# Nanobody design against a Planctomycetales anti-sigma factor antagonist

Target, an anti-sigma factor antagonist from a Planctomycetales bacterium (possibly a single domain): MTDYQRFDVRKSGEITIVDVKAKELSELDYQEQLRDELTDLVATTSPQRLVLSLKSVEFMGSNAIGILVDVRKAVHEYGGQLILCDLQRNVRMSFKVLNLEGTLFKICDTESEALNAFA

Starting nanobody, numbered sequentially along the chain: QVQLQESGGGLVQPGGSLRLSCAASGSDSIILVMGWYRQAPGKQRELVAAISIEGVTNYADSVKGRFTISRDNAKNTVYLQMNSLKPEDTAVYYCTAVRLSDLEIYWGQGTQVTVSS

The predicted pose of the binder on its target:
């Protein structure tokens, strides 16, 4: 099991759950380490059902959103599905104003809803 | 930066149809999402429809079943087929694009659609 610094990995049945640790996703070095670690997880484990929980994240700049777009693309390329959950209101609004919710990202209020959305 | 050029607006009778087109140029990066907004006089600008690079669509409830959004990724062009037009659809229609490299919304100049007897 690879121990990542920027997130924790959990399992619920065949679903992989990633808990992003950051309070703010605004510093470039932190964001690039997050990109590298998410890329590694996806490349080495190819999860078919992936949930990213952003419960701790209070701020998410455009570079961080771009990282998630790239992760989604990688997951989609091997036929997997990505769902985001636990977004705080201001973070979720950023996805809405960019028209990313409902077009690129499935976003659920809670982890429980996200786990059920694959069924 | 991204330049958006709308076409296809005009005057049409109730129940008629129009097809809007919008071509994006000047982008050095993938355009993730294209879409259409509209603004009637005295009202707030509202989303009409959006479509991702992969063809996943999102429609406002007021146009669902009557309007169809589509895109041609090779041409970076988005279309809005508007059927069964109503006087309530009268507005300036704005094309939008979201570019991957900066994740900002770019706006066209707008094209007038008028539904009137």
């Amino acid at each position: 099991m690879t121990d990542y610094q920027r997130f924790d990995v959990r399992k619920s049945g065949e679903i992989t759950i990633v808990d992003v640790k950051a309070k703010e996703l605004s510093e470039l070095d932190y964001q690039e380490q997050l990109r590298d670690e998410l890329t590694d997880l996806v490349a080495t484990t190819s999860p078919q059902r992936l949930v990213l929980s952003l419960k701790s994240v209070e701020f998410m700049g455009s570079n961080a959103i771009g990282i998630l777009v790239d992760v989604r693309k990688a997951v989609h390329e091997y036929g997997g599905q990505l769902i985001l959950c636990d977004l705080q209101r201001n973070v979720r609004m950023s996805f809405k104003v960019l028209n990313l919710e409902g077009t690129l990202f499935k976003i659920c209020d809670t982890e429980s809803e996200a786990l059920n959305a694959f069924a | 930066q991204v330049q958006l050029q709308e076409s296809g607006g005009g005057l049409v009778q109730p129940g008629g149809s129009l097809r809007l087109s919008c071509a994006a140029s000047g982008s050095d990066s993938i355009i993730l999402v294209m879409g259409w907004y509209r603004q009637a006089p005295g009202k707030q600008r509202e989303l009409v429809a959006a479509i991702s690079i992969e063809g996943v669509t999102n429609y406002a409830d007021s146009v669902k079943g009557r309007f169809t959004i589509s895109r041609d990724n090779a041409k970076n062009t988005v279309y809005l087929q508007m059927n069964s037009l109503k006087p309530e659809d009268t507005a300036v229609y704005y094309c939008t694009a979201v570019r991957l490299s900066d994740l900002e919304i770019y706006w066209g100049q707008g094209t007038q659609v008028t539904v009137s007897s």

All structures were modelled, and every effect on binding was predicted from them rather than measured.

## The contacts around target N99 and S62

The first variant was A50H, in CDR2, where the alanine rested against N99 in a target loop. It underperformed badly in silico. The model could not place the complex reliably, so the histidine's contacts were unknown. An imidazole ring probably needed more room than the methyl group had occupied.

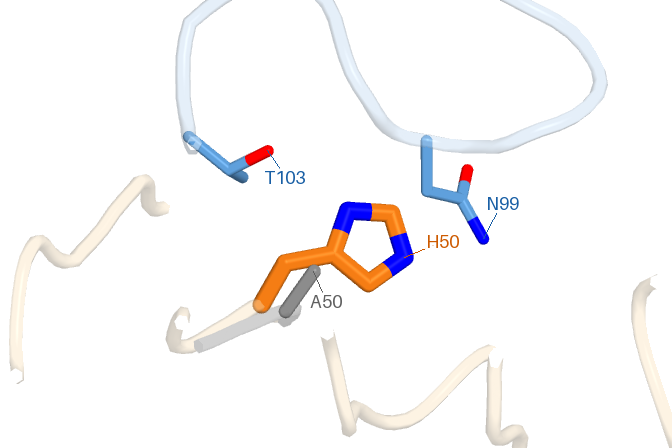
Close-up of A50H near target N99 and T103, with the old side chain in gray, the new one in orange and target residues in blue. The close-ups each come from a single predicted structure, whose polar contacts are dashed; the description keeps to bonds found in a majority of the models.

N58D/L100F/D102I changed peripheral residues of the starting design: N58 in CDR2 grazed target E101 and T103, while in CDR3, L100 grazed target V69 and D102 target S62. The combination was computed to be strongly unfavorable and gave no dependable binding geometry. An aspartate near target E101 could have been repelled, but no single swap could be blamed.

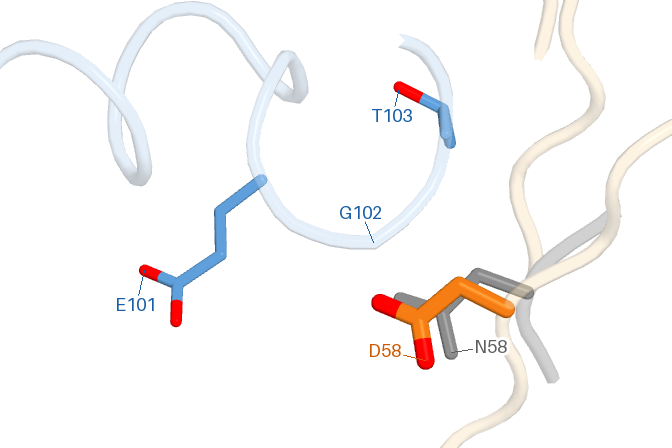
N58D beside target E101, G102 and T103.

L103H replaced the CDR3 leucine that lay against S62 and I65 on a target helix. By the model, this variant was far less likely to bind, and its placement was uncertain. A flat, polar ring was presumably a poor substitute for a branched hydrocarbon next to the target's isoleucine.

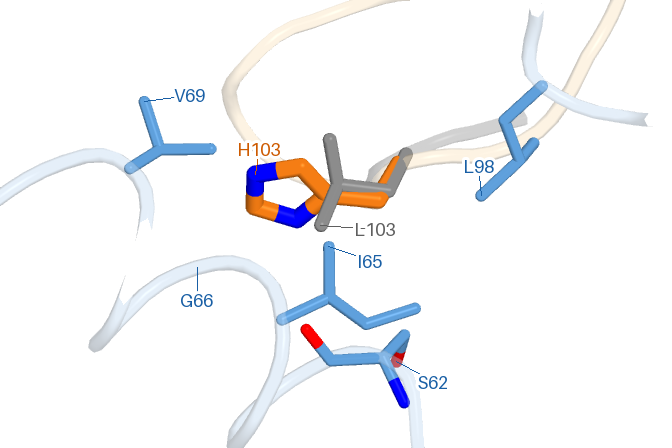
L103H with target S62, I65, G66, V69 and L98.

## CDR2 and the neighboring loops

I53D altered a CDR2 residue that had no consistent contact with the target. It outperformed the starting design in silico and became the template, the design on which further swaps were made. The aspartate made no lasting contact either, so the contacts did not explain the gain. A negative charge may have suited the region around target R72 and K73.

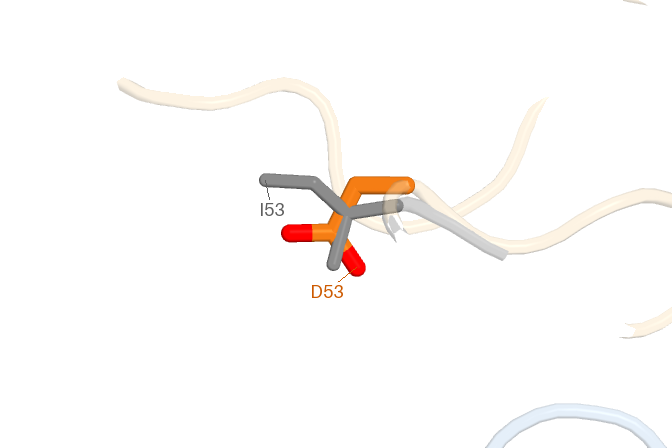
I53D, with no target residue close enough to be drawn.

In V56T, the CDR2 valine being replaced leaned on target T103. The computed effect was neutral, and the template was kept. Threonine, nearly the same shape as valine, held the same contact, suggesting that this spot did not need a purely nonpolar side chain.

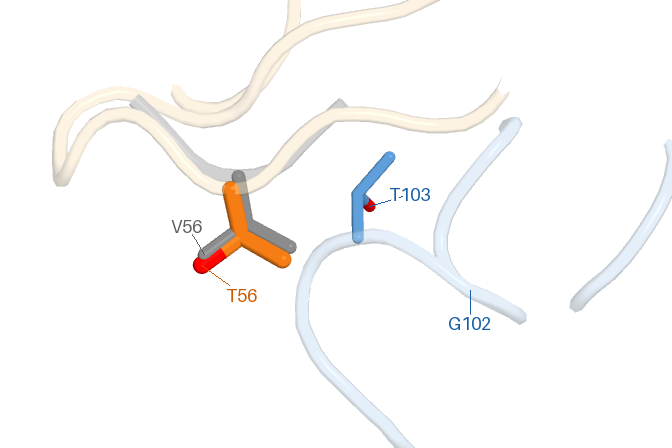
V56T next to target G102 and T103.

V33L/A50L enlarged the CDR1 and CDR2 residues that both sat against target N99. The pair underperformed the template by a wide margin in silico. Both leucines still met N99, and L33 also reached target T103 and L104. Other contacts appeared, including a salt bridge from binder D53 to target K73, but binder S52 lost target T103 and binder V98 lost target L98. As with A50H, added bulk may have disturbed a close fit, though neither leucine was tested alone.

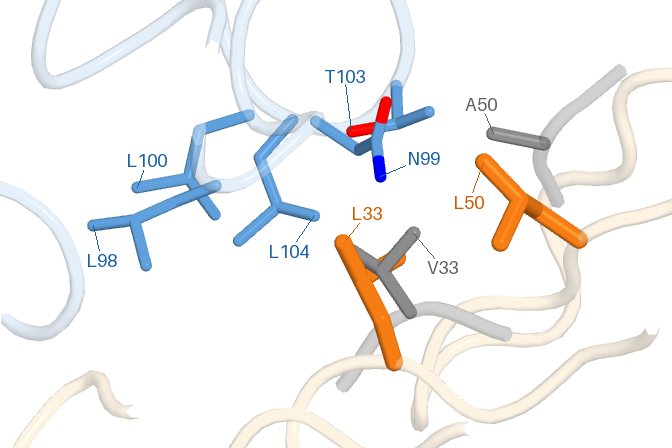
V33L/A50L around target N99, T103 and L104.

V56D/V98G/E104M spanned CDR2 and CDR3. V56 had rested on target T103 and V98 on target L98, which binder E104 only brushed. By the model, the variant was about as likely to bind as the template, and it was not adopted. D56 formed a salt bridge with target R72 and lay against target T103 and L104, while binder D53 paired with target K73. However, binder E54 lost its own bridge to R72, binder L103 left target I65, and G98 and M104 only skimmed target L98. Gains and losses plausibly cancelled.

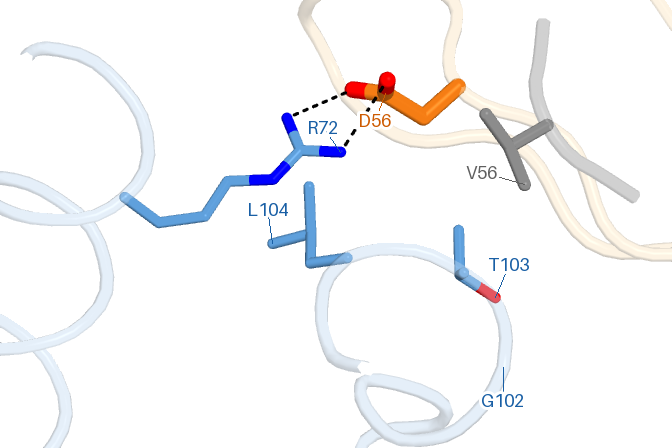
V56D among target R72, G102, T103 and L104.

## CDR3 and the target helix from S62 to H76

I30Y/V56T/L100R combined a swap in each CDR. I30 had no regular target partner, V56 lay on target T103, and L100 just reached target V69. The set was computed to be favorable and became the template. R100 made a salt bridge with target D70, settled against target G66 and hydrogen-bonded to its backbone, despite the like charge of target R35 nearby. Binder E54 gained a hydrogen bond to target H76. Y30 stayed clear of the target and T56 kept the valine's contact, leaving the arginine as the likeliest contributor.

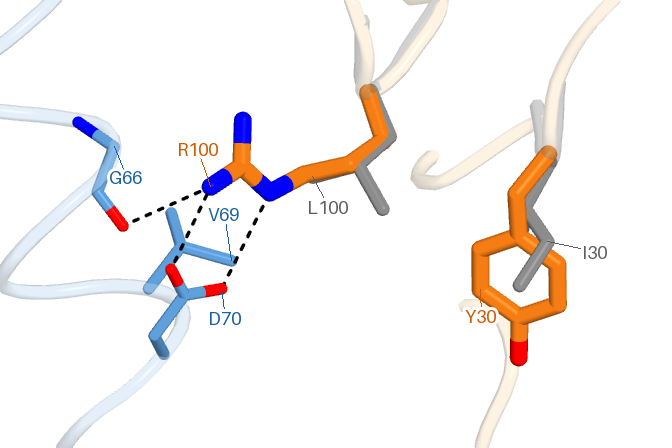
L100R and I30Y, with target G66, V69 and D70.

Next came T57I/N58K/L103Y. In this template, T57 lightly touched target G102, N58 sat against it, and L103 covered target S62 and I65. The variant underperformed in silico. I57 remained marginal, while K58 hydrogen-bonded to the backbone of target E101 and met target T103. Y103 spread onto target G66 and V69, and binder R100 lost its hold on G66. The ring may have crowded the arginine, although the CDR2 swaps could also have contributed.

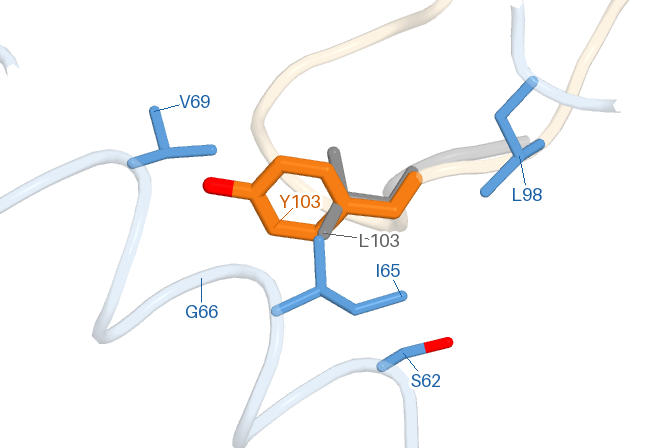
L103Y beside target S62, I65, G66, V69 and L98.

R100L, on its own, restored leucine in place of the arginine that engaged target G66 and D70. This left the nanobody less likely to bind, by the model. Leucine made only a glancing contact with target V69, and the hydrogen bond from binder E54 to target H76 disappeared. The reversal isolated the arginine's value, which probably came from a long, charged side chain reaching both the carboxylate and the backbone.

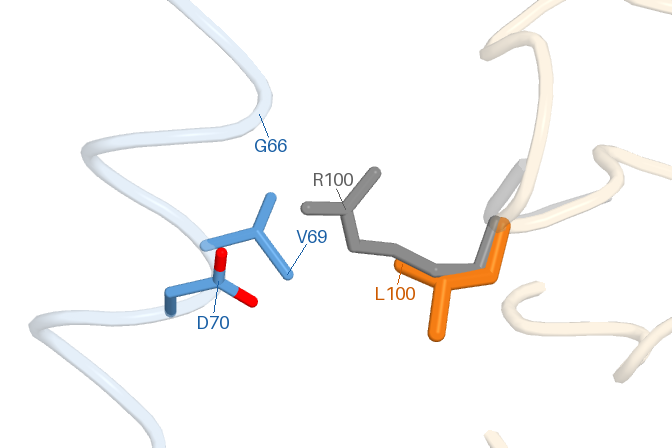
R100L near target G66, V69 and D70.

D102Y/L103Y put tyrosines at adjacent CDR3 positions, where D102 had skimmed target S62 and L103 had lain on target S62 and I65. The result was computed to be highly unfavorable. Y102 added no real contact, and Y103 again extended over target G66 and V69. Farther off, binder S52 lost target T103 and binder E54 lost its bond to target H76. The bulkier loop may have shifted the whole nanobody, and losing D102's charge may also have mattered.

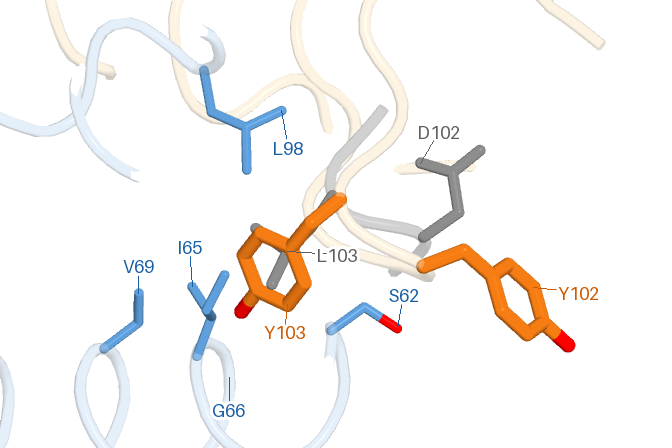
L103Y and D102Y, with target S62, I65, G66 and V69.

In D53I/T56I/R100G, the outgoing residues were D53, by now at the edge of target R72; T56, against target T103; and R100, bound to target G66 and D70. This variant underperformed the template in silico. I56 kept its neighbor, but neither I53 nor G100 engaged the target, and binder E54 again lost target H76. The decline was consistent with removing two charged residues that had each proved favorable in isolation.

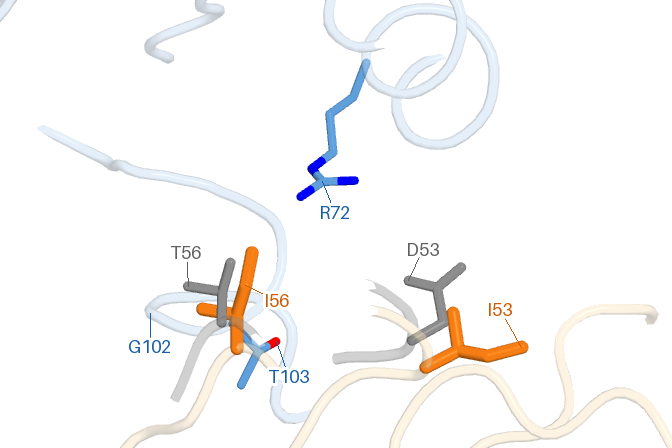
T56I and D53I, with target R72, G102 and T103.

E54S/R100H changed polar contacts in both CDR2 and CDR3. E54 had a salt bridge to target R72 and a hydrogen bond to target H76, while R100 held target G66 and D70. The model judged the variant less likely to bind. S54 hardly reached R72, and H100 hydrogen-bonded to D70 without the salt bridge or the G66 contacts. Shorter, largely uncharged side chains were probably weaker partners, though their separate costs were unresolved.

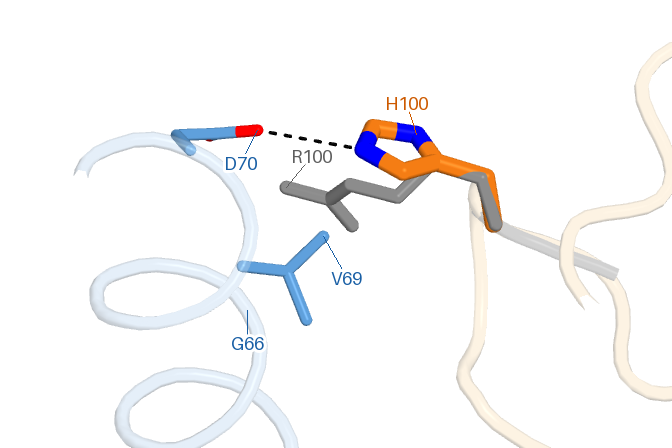
R100H facing target G66, V69 and D70.

## CDR3 near target L98, and the flanking contacts

R99Y/I105L involved CDR3 residues on the margin: R99 had no persistent target contact, and I105 brushed target V97, L98 and N99. The pair outperformed the template in silico and replaced it. Neither new residue touched more than its predecessor. Elsewhere, binder V33 settled against target T103 and L104 and binder E54 against target H76, while binder N58 left target G102. An indirect effect on loop shape was possible, but the contacts did not reveal which swap helped.

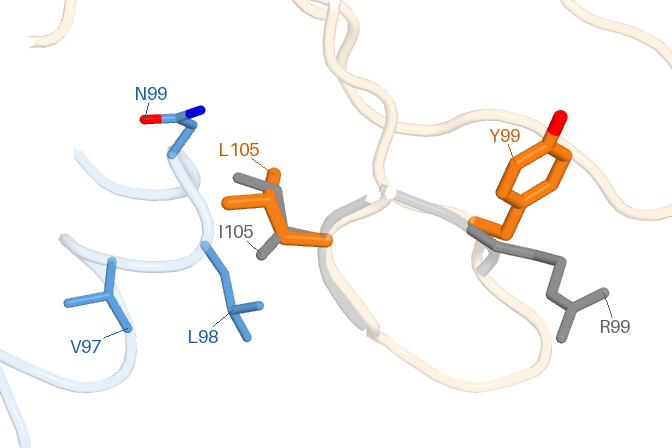
I105L and R99Y, with target V97, L98 and N99.

L103R introduced a charge where the binder's leucine met target S62 and I65. It was computed to be very unfavorable. R103 hydrogen-bonded to the backbone of S62 and moved onto target G66, giving up I65, while binder R100 lost its G66 contacts. The new hydrogen bond apparently could not make up for losing a hydrophobic contact and unsettling the other arginine.

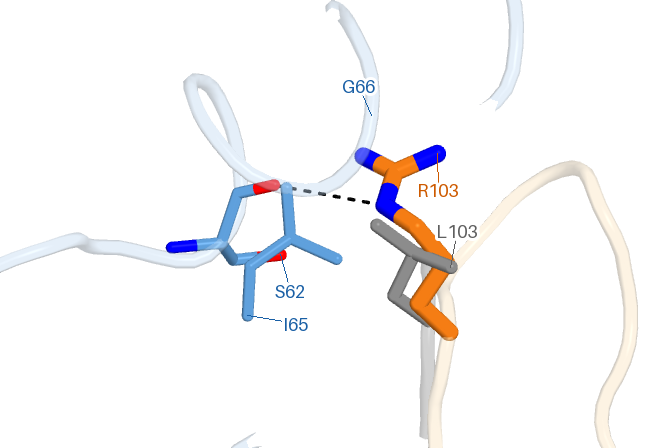
L103R against target S62, I65 and G66.

T96N/R100L/L105I lay entirely in CDR3. T96 grazed target N99, R100 contacted target G66, V69 and D70, and L105 skirted target V97, L98 and N99. By the model, binding became less likely. N96 and I105 stayed peripheral, L100 retained only a faint touch on V69, and binder A50 came away from target N99. Given the earlier single reversal, losing the arginine probably explained at least part of the drop.

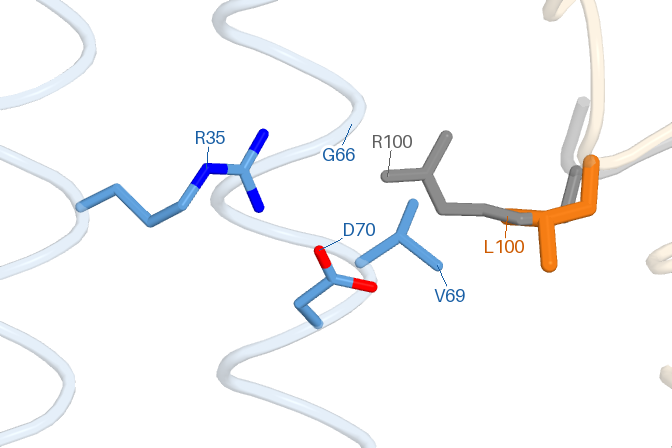
R100L with target R35, G66, V69 and D70.

E104V removed a CDR3 charge that only just touched target L98. The variant matched the template in silico and was not carried forward. Valine was equally distant, so a nonpolar side chain seemed to find nothing more to bury there.

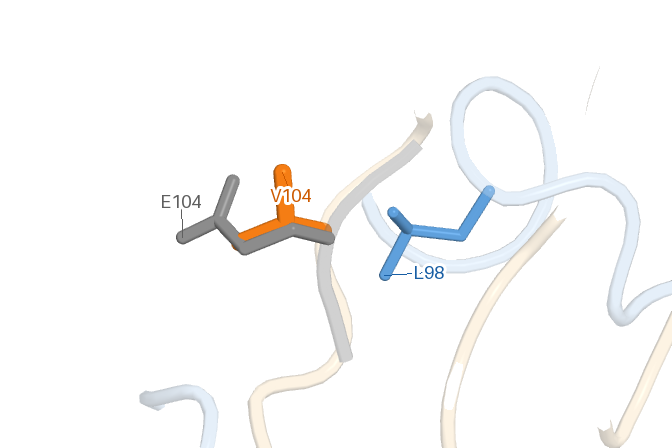
E104V near target L98.

L103F/L105P exchanged the leucine on target S62 and I65 and the one bordering target V97, L98 and N99. The pair was computed to be unfavorable. F103 added contacts with target G66, V69 and L98, P105 only grazed L98, and binder V33 traded target L104 for N99. Again, a wider footprint at binder position 103 came with no net gain, although proline could have distorted the backbone independently.

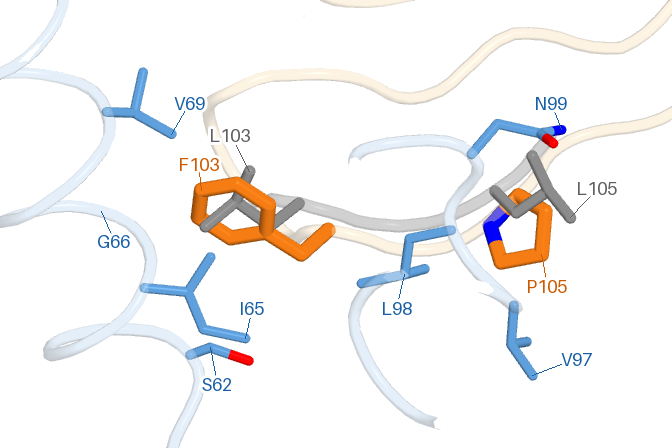
L103F/L105P, with target S62, I65, V69, L98 and N99.

S52K/T56M lengthened the two small CDR2 residues that rested on target T103. It underperformed severely in silico, and no trustworthy arrangement of the complex emerged. Because position 56 had tolerated valine, threonine and aspartate, the lysine was suspect, for its bulk and its charge near target R72. Methionine was longer than those residues, however, and could not be cleared.

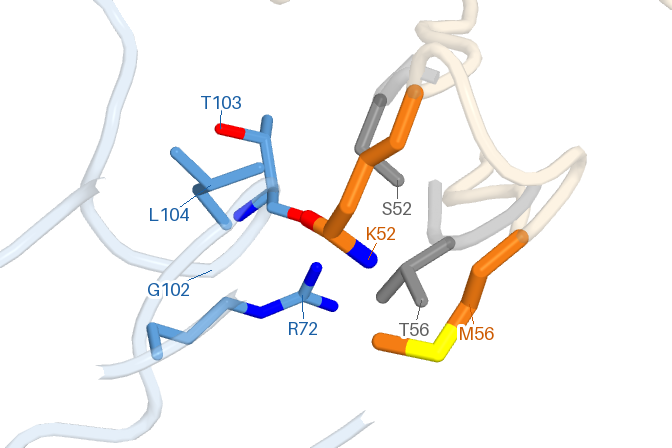
S52K/T56M beside target R72, G102, T103 and L104.

## What the predictions favor

The best design carried I30Y/I53D/V56T/R99Y/L100R/I105L. By the model, it was far more likely to bind than the starting nanobody, and its interface was predicted with confidence.

Final sequence: QVQLQESGGGLVQPGGSLRLSCAASGSDSYILVMGWYRQAPGKQRELVAAISDEGTTNYADSVKGRFTISRDNAKNTVYLQMNSLKPEDTAVYYCTAVYRSDLELYWGQGTQVTVSS

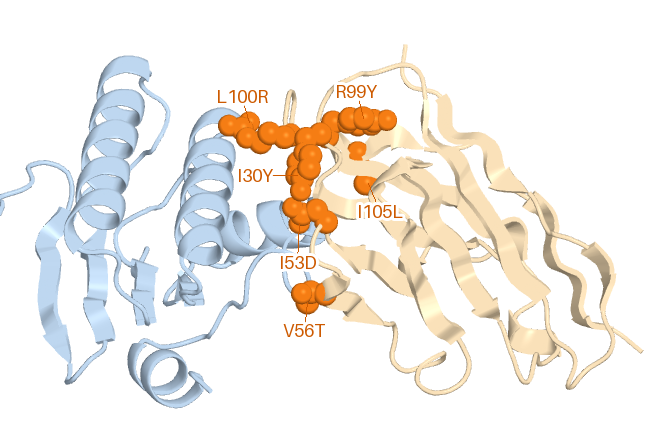
The final complex, with the target in pale blue, the binder in pale orange and the side chains that differ from the start as orange spheres.

Along the target helix, the predictions favor leucine at binder position 103, against target S62 and I65, and arginine at binder position 100, reaching target D70 and the G66 backbone. Farther along, they favor acidic CDR2 residues: in the final model, binder D53 and E54 both formed salt bridges with target R72, and E54 also hydrogen-bonded to target H76.

Against the target loop from N99 to L104, they favor compact side chains: binder A50 at target N99, and binder V33, S52 and a valine or threonine at 56 around target T103. Binder L32 supplied hydrophobic contact with target V69 and L104, and framework Y37 hydrogen-bonded to target N99, but neither was varied. Binder position 104 was tolerant, while Y99 and L105 were supported only as a pair.

The predictions argue against adding bulk at binder position 50, removing R100, or putting a ring or a positive charge at binder position 103. Larger residues at binder positions 33 and 52 also warrant caution, though they were tried only in combination. Extra contacts were not enough on their own, and the predictions favor additions that leave the existing fit intact.